The target was a bacterial histidine kinase.

Target sequence: MKAHEILKEKGSKVHCTCPEATIMDAVSLLCEHNIGALVVVDGSSAVKGIVTERDVLRNVAACSNSRIKVKDIMTKDVIIGLPDDEIEALMKIMTQKKIRHIPIMDKTSLAGVISIGDILKSLHDEKSTKIRYLESYISSGYM

Starting minibinder sequence: SNIFERIDEAIERVRGAIAELARKKPGMADDVAESRGILQQIIESKEAGVNPYSVRIYLRLQYSLVMSLVNQ

Structure prediction before any mutation:
Amino acid sequence: MKAHEILKEKGSKVHCTCPEATIMDAVSLLCEHNIGALVVVDGSSAVKGIVTERDVLRNVAACSNSRIKVKDIMTKDVIIGLPDDEIEALMKIMTQKKIRHIPIMDKTSLAGVISIGDILKSLHDEKSTKIRYLESYISSGYM
Amino acid sequence: SNIFERIDEAIERVRGAIAELARKKPGMADDVAESRGILQQIIESKEAGVNPYSVRIYLRLQYSLVMSLVNQ
């Protein structure tokens, strides 16, 4: 299964913020959309980083300072996936780098974000579909 | 649906979620320890007089993260 197939299943909406956004603006977006990560883009739509629930929570003490911005806590060395990447390869990278989200880039365009939860849900749904096909095949007498 | 939840009730809800993570995911001891530390920092922020709206939002965010680990 490839990254673009997961993005088709979950929807292609990407939630973004900017480097100059406040932490509270970022937290509000994470909570409003019930998501774990935002892609940080500049005015030219270039990906500058990723900011996650974990990034915010690790910096709670510093976040009392209203001058702290997304750029101050975001992950700048963002690992980028491609639409044709296999989900098993993405899971291996997530495990090795201890990350839970990978932005997917189609050339220069941000196509979406894949989380470890998205991959696990897709694998579970695929297994359930195969089980249903086997059950239907058995029940219909094609055996 | 929890807009009327008291901050101390939200703290206990997060504490319960961390306990569930420890019980269901024994291989995630480092994540459990980190989650307990983060909760303590949020409690200290509350005691230091940080805006109650911000404290409530951090508790909601932490609950979401911990439950995502429980369900992983």

All structures and binding effects described here came from computation, and none was measured.

The first trial, p.Leu61Ala in helix 3 of the binder, was strongly disfavored by the calculation. The leucine had nestled among the target's Val27, Leu30, Glu53, Val56 and Leu57, and with alanine the binder could no longer be placed reliably. A methyl group was probably too small to fill this largely hydrophobic pocket. The starting design remained the template, the best design so far and the basis for the next trial.

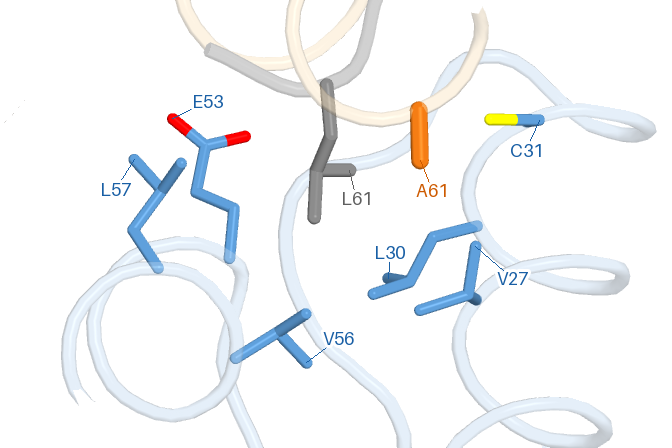
The binder's p.Leu61Ala, with the old side chain gray, the new one orange, and target Val27, Leu30, Cys31, Glu53, Val56 and Leu57 blue. Only one of the repeated predictions is pictured each time, with dashes for its possible hydrogen bonds; the text follows the consensus of the predictions, so the two can differ.

With p.Leu61Glu at the same position, computed binding fell steeply, and no convincing complex emerged. Glutamate is nearer to leucine in size, but it would presumably have buried a negative charge among nonpolar side chains and beside the target's Glu53. Leu61 stayed in the template.

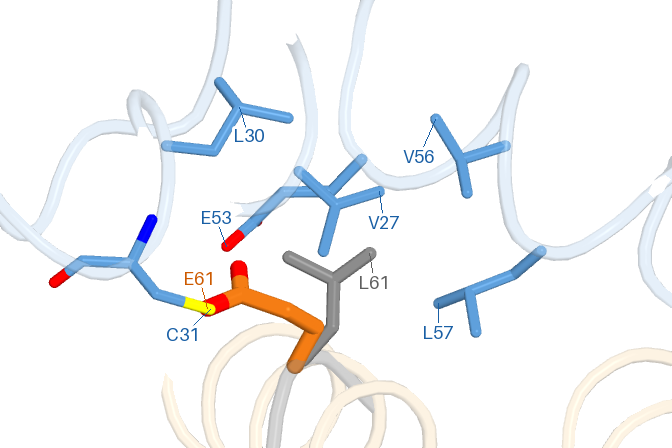
The p.Leu61Glu variant superposed on the template's pose, among target Val27, Leu30, Glu53, Val56 and Leu57.

Near the end of helix 3, p.Leu69Arg was predicted to diminish binding and was dropped. The leucine had only grazed the target's Arg54 and Arg100, yet its replacement left the binding mode uncertain. Repulsion from these arginines seemed a likelier cause than the loss of such light packing.

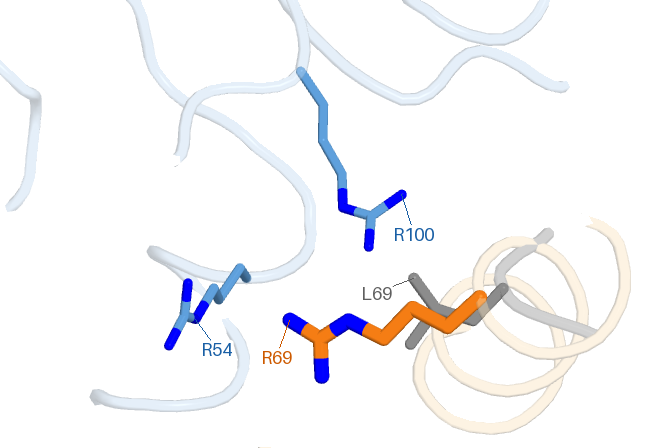
Binder substitution p.Leu69Arg beside target Arg54 and Arg100.

In helix 2, p.Ser45Met was predicted to boost binding. Serine had scarcely reached the target's Val60, whereas methionine lay against it, and the binder's Gln41 now met the same valine. The longer, nonpolar side chain probably covered hydrophobic surface that serine had left open. This variant became the template.

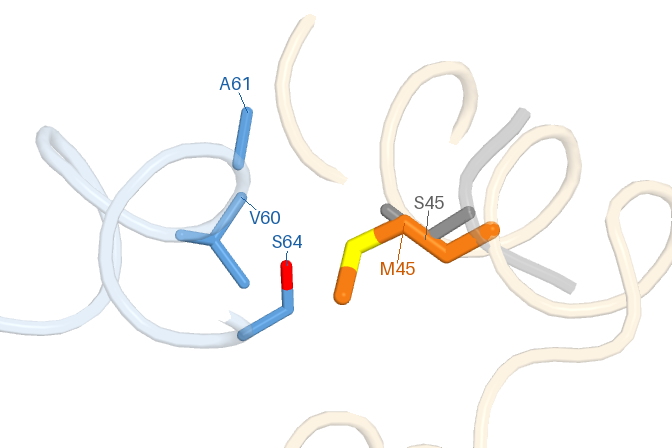
Binder substitution p.Ser45Met with target Val60, Ala61 and Ser64.

The next trial, p.Asp31Lys in helix 2, sent computed binding sharply down. Aspartate had formed a salt bridge with the target's Arg54, and the lysine variant had no dependable placement. Beyond removing that pairing, the charge reversal likely set a cation against an already positive patch. The binder kept Asp31.

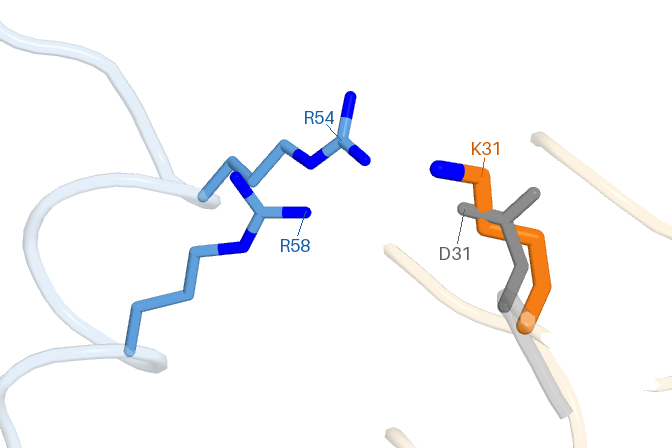
Binder substitution p.Asp31Lys near target Arg54 and Arg58.

One turn along the helix, p.Glu34Thr was predicted to destabilize the complex severely and was not retained. Glutamate had both rested against the target's Arg58 and formed a salt bridge with it, while the threonine variant found no well-defined position. Short and uncharged, threonine could probably replace neither interaction.

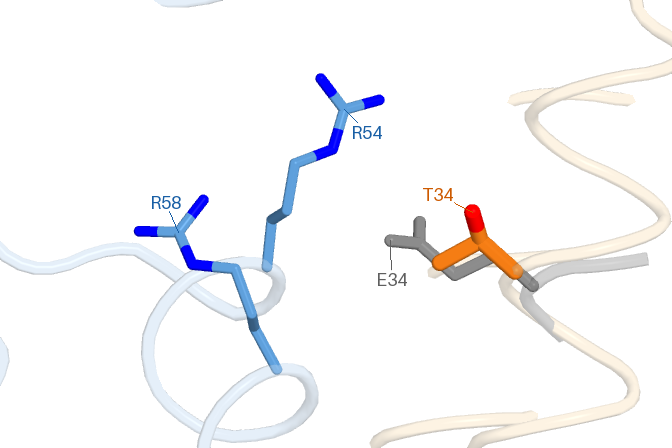
Binder substitution p.Glu34Thr with target Arg54 and Arg58.

Back in helix 3, p.Leu65Ser was disfavored by the calculation. Leucine had lain across the target's Glu53, Arg54 and Leu57, but serine only brushed Glu53 and Leu57. Hydrogen bonds from binder Ser64 to target Glu53 and from binder Gln72 to target Arg100 disappeared, and the binder's Asp31 switched its salt bridge from target Arg54 to Arg100. Bulk here appeared to support the surrounding interface, and the template was unchanged.

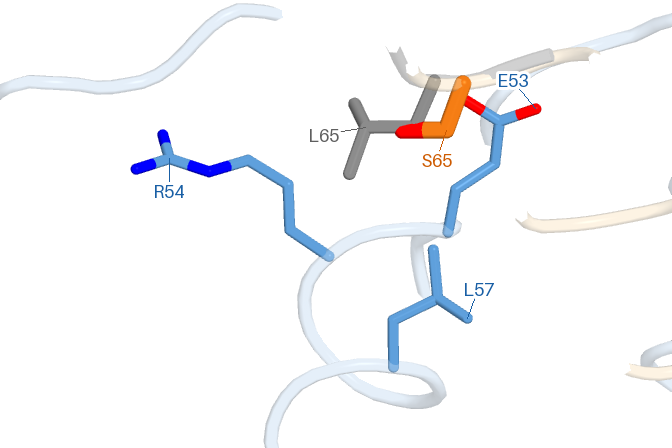
Binder substitution p.Leu65Ser opposite target Glu53, Arg54 and Leu57.

When p.Glu34Tyr was tried in helix 2, computed binding dropped far below the template's, and the variant was set aside. An aromatic ring can stack on arginine, but no trustworthy complex appeared in which it might do so. As with threonine, the likely cost was the salt bridge to the target's Arg58.

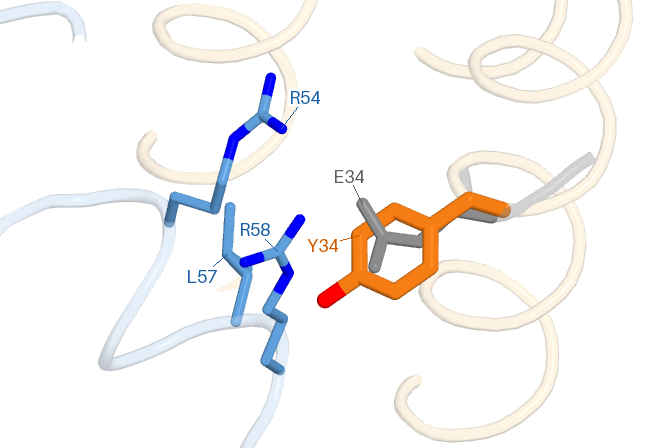
The p.Glu34Tyr variant overlaid on the template's pose, with target Arg54, Leu57 and Arg58.

Pairing p.Glu34Tyr with p.Ile57Leu in helix 3 was also heavily disfavored by the calculation. The binder's Ile57 had contacted the target's Met24 and Val27, but the variant's placement was too uncertain to show what leucine did. Because the tyrosine alone had already been very damaging, the trial said little about position 57. Neither substitution was kept.

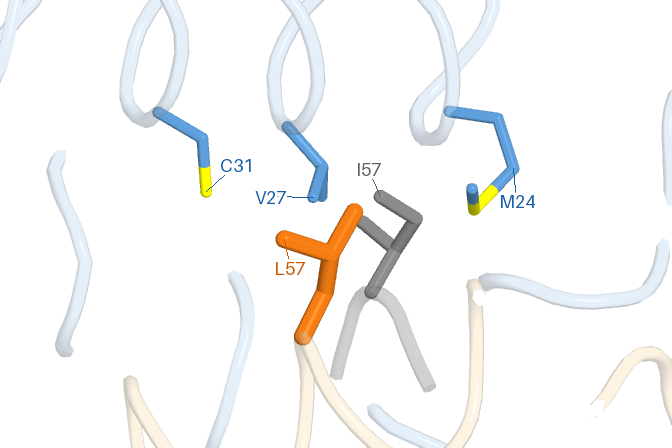
Binder substitution p.Ile57Leu with target Met24, Val27 and Cys31.

Together, p.Ser54Asp and p.Tyr58Leu, early in helix 3, were predicted to stabilize the complex greatly. Aspartate settled against the target's Met24, which serine had only skimmed. Leucine kept the tyrosine's contacts with target Met24 and Val60, gave up Val56, and leaned on Cys63 where the tyrosine had hydrogen-bonded to its backbone. The binder's Tyr53 also lost contact with Met24. This end of the helix may have seated more comfortably, though neither substitution could be credited alone. Both entered the template.

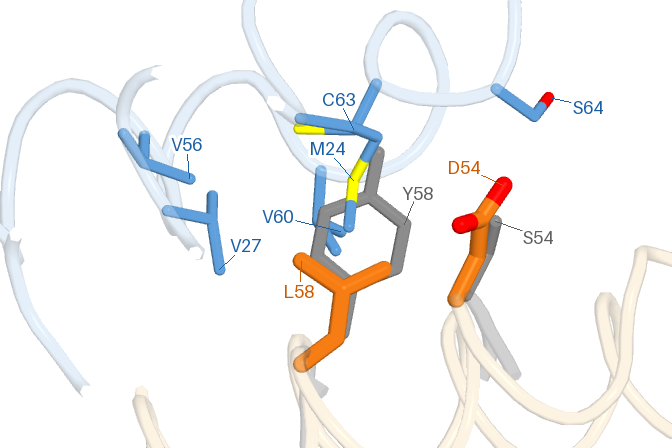
Binder substitutions p.Ser54Asp and p.Tyr58Leu among target Met24, Val27, Val56, Val60, Cys63 and Ser64.

With p.Leu65Pro, computed binding went down drastically. Of the leucine's target partners, Glu53, Arg54 and Leu57, proline retained only Glu53. The binder also lost the Asp31 salt bridge to target Arg54 and the hydrogen bonds from its Ser64 and Ser68 to target Glu53 and Arg100, respectively. Proline lacks a backbone amide hydrogen and probably distorted helix 3 as well as covering less surface. It was discarded.

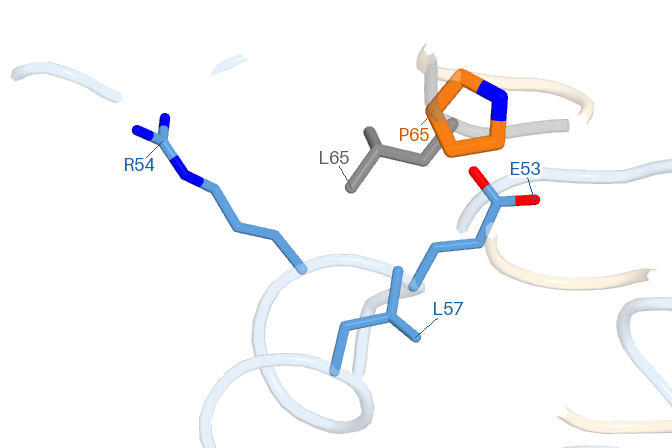
Binder substitution p.Leu65Pro facing target Glu53, Arg54 and Leu57.

At the same site, p.Leu65Tyr was favored by the calculation and carried forward. Tyrosine preserved the packing against the target's Glu53, Arg54 and Leu57, and the binder's Ile57 gained a contact with target Ser28. A broad ring with a polar tip plausibly suited this mixture of charged and aliphatic side chains. The salt bridge from binder Asp31 to target Arg54 was lost, suggesting that it was dispensable here and that the earlier lysine may have suffered mainly from its positive charge.

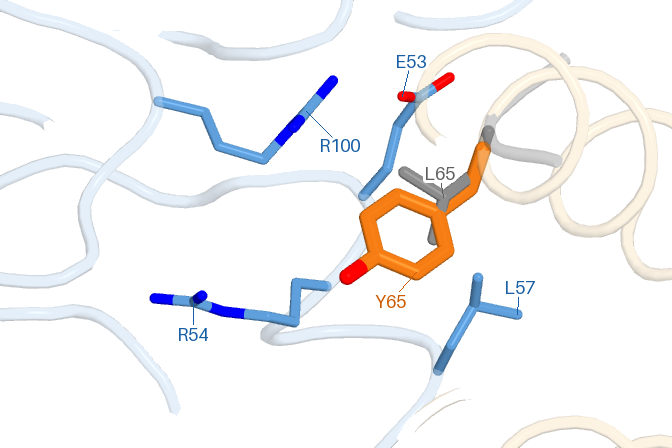
Binder substitution p.Leu65Tyr with target Glu53, Arg54, Leu57 and Arg100.

A charge reversal in helix 2, p.Glu34Lys, was predicted to diminish binding greatly. The packing and salt bridge with the target's Arg58 vanished, and lysine found no lasting partner. Taken with threonine and tyrosine, this pointed to a need for negative charge opposite that arginine, and the binder's Glu34 remained.

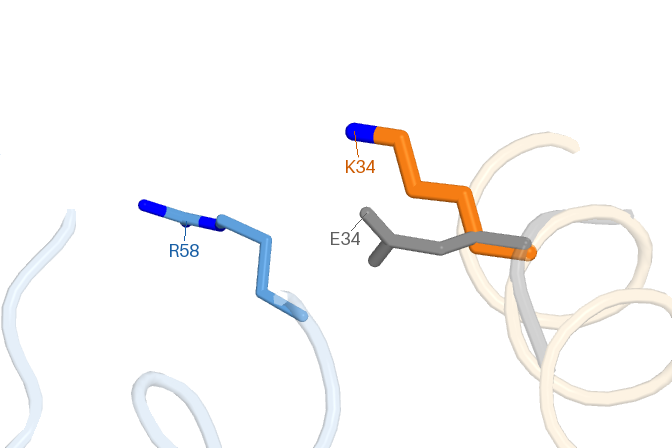
Binder substitution p.Glu34Lys and target Arg58.

The trial of p.Asp54Val in helix 3 brought computed binding down. Valine kept the aspartate's contact with target Met24 and added Cys63, but its neighbors rearranged. The binder's Tyr53 and Ile57 picked up Met24, while its Ile57 left target Ser28 and its Leu58 left target Met24 and Val27. The branched side chain may have unseated the leucine, and valine is generally less suited than aspartate to the start of a helix. The template kept Asp54.

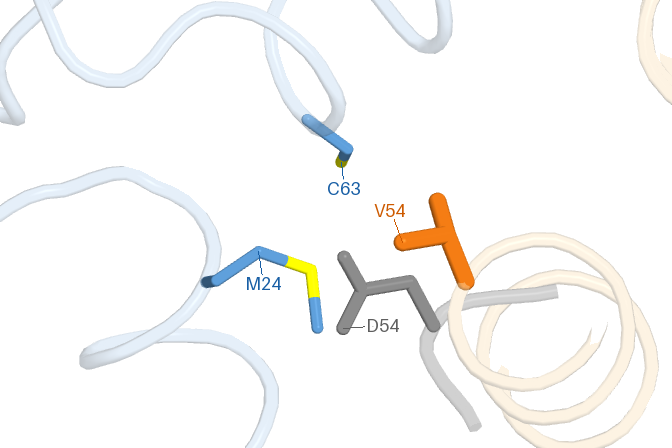
Binder substitution p.Asp54Val beside target Met24 and Cys63.

In helix 1, p.Arg13Glu was predicted to boost binding and joined the template. Neither residue made a persistent contact with the target, so the contacts did not explain the gain. A more negative binder might have complemented the arginine-rich site from a distance, but that remained conjecture.

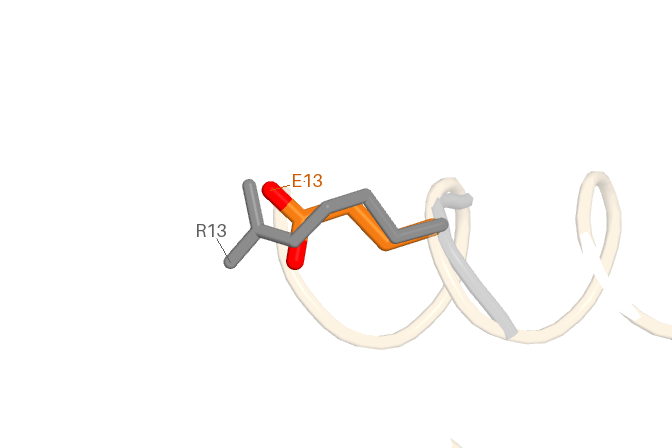
Binder substitution p.Arg13Glu, with no target residue near enough to be drawn.

Late in helix 3, p.Ser68Gln left computed binding essentially unchanged. Serine had hydrogen-bonded to the target's Arg100, including through the backbone, whereas glutamine bonded to the target's Glu53. The exchange of polar partners appeared roughly even, and the serine stayed.

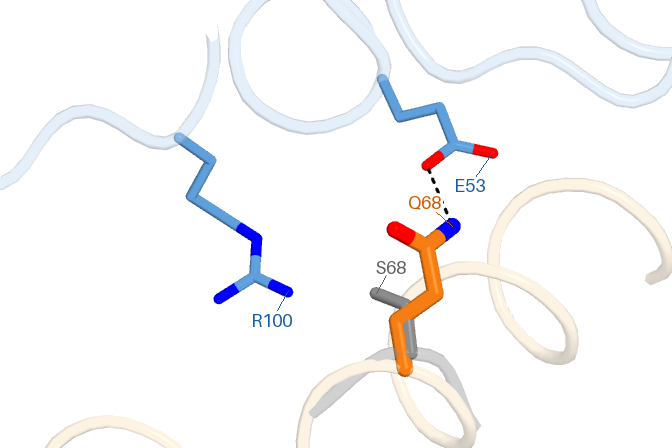
Binder substitution p.Ser68Gln with target Glu53 and Arg100.

The combination of p.Glu44Asp in helix 2 and p.Arg60Lys in helix 3 was neither favored nor disfavored by the calculation. Neither acid at position 44 engaged the target consistently. Lysine still rested on target Cys31 but lacked the arginine's hydrogen bond to its backbone. Both substitutions conserved charge, which may explain why the pair was tolerated, but neither was adopted.

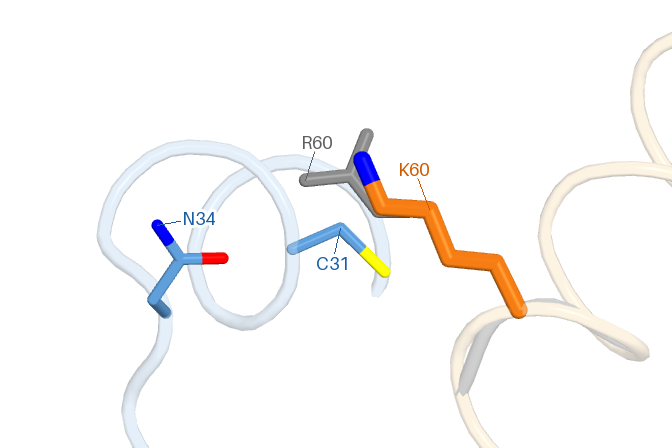
Binder substitution p.Arg60Lys near target Cys31 and Asn34.

With p.Gln41Phe in helix 2, the complex was predicted to be about as stable as before. Phenylalanine kept the glutamine's contact with target Val60 and reached Ala61 as well, but the binder's Leu58 lost its hold on Val60. The gain and loss may have cancelled, and the template stood.

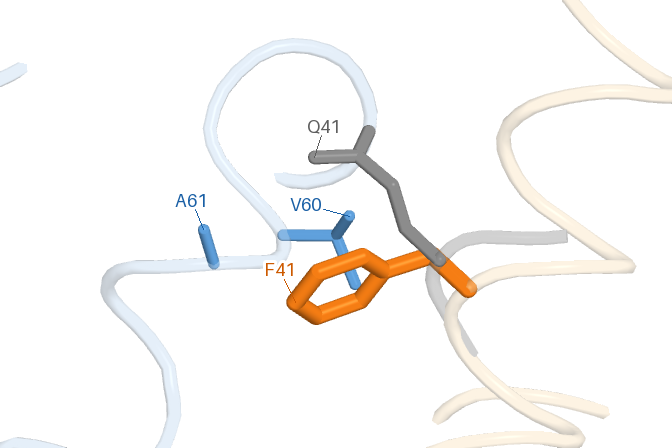
Binder substitution p.Gln41Phe beside target Val60 and Ala61.

The best design overall carried p.Arg13Glu, p.Ser45Met, p.Ser54Asp, p.Tyr58Leu and p.Leu65Tyr. The calculation favored it strongly over the start, and its interface was modelled with confidence.

Final sequence: SNIFERIDEAIEEVRGAIAELARKKPGMADDVAESRGILQQIIEMKEAGVNPYDVRILLRLQYSYVMSLVNQ

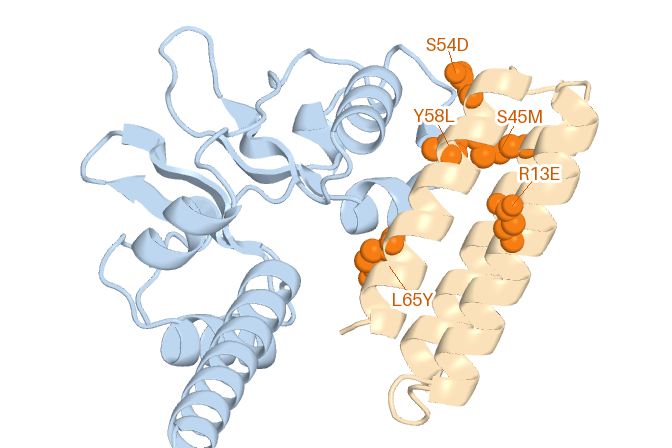
The whole final complex, with the target pale blue, the binder pale orange and the side chains that differ from the start as orange spheres.

Against this target, the predictions favored a hydrophobic center on binder helix 3, with Leu61 filling the pocket around target Val27, Leu30, Val56 and Leu57. Binder position 65 called for bulk over target Glu53, Arg54 and Leu57, with tyrosine the best of those tried. The binder's Asp54 and Leu58 were favored as a pair near target Met24. On helix 2, the predictions preferred a long nonpolar side chain at position 45 against target Val60, and glutamate at position 34 opposite target Arg58. The substitutions tried at binder positions 41, 44, 60 and 68 made little difference, while glutamate at position 13 helped without direct contact.

The predictions argued against shrinking or charging the binder's Leu61, placing serine or proline at position 65, putting valine at position 54, or removing the acid at position 34. They also consistently disfavored positive charge at binder positions 31, 34 and 69, which faced the patch formed by the target's Arg54, Arg58 and Arg100.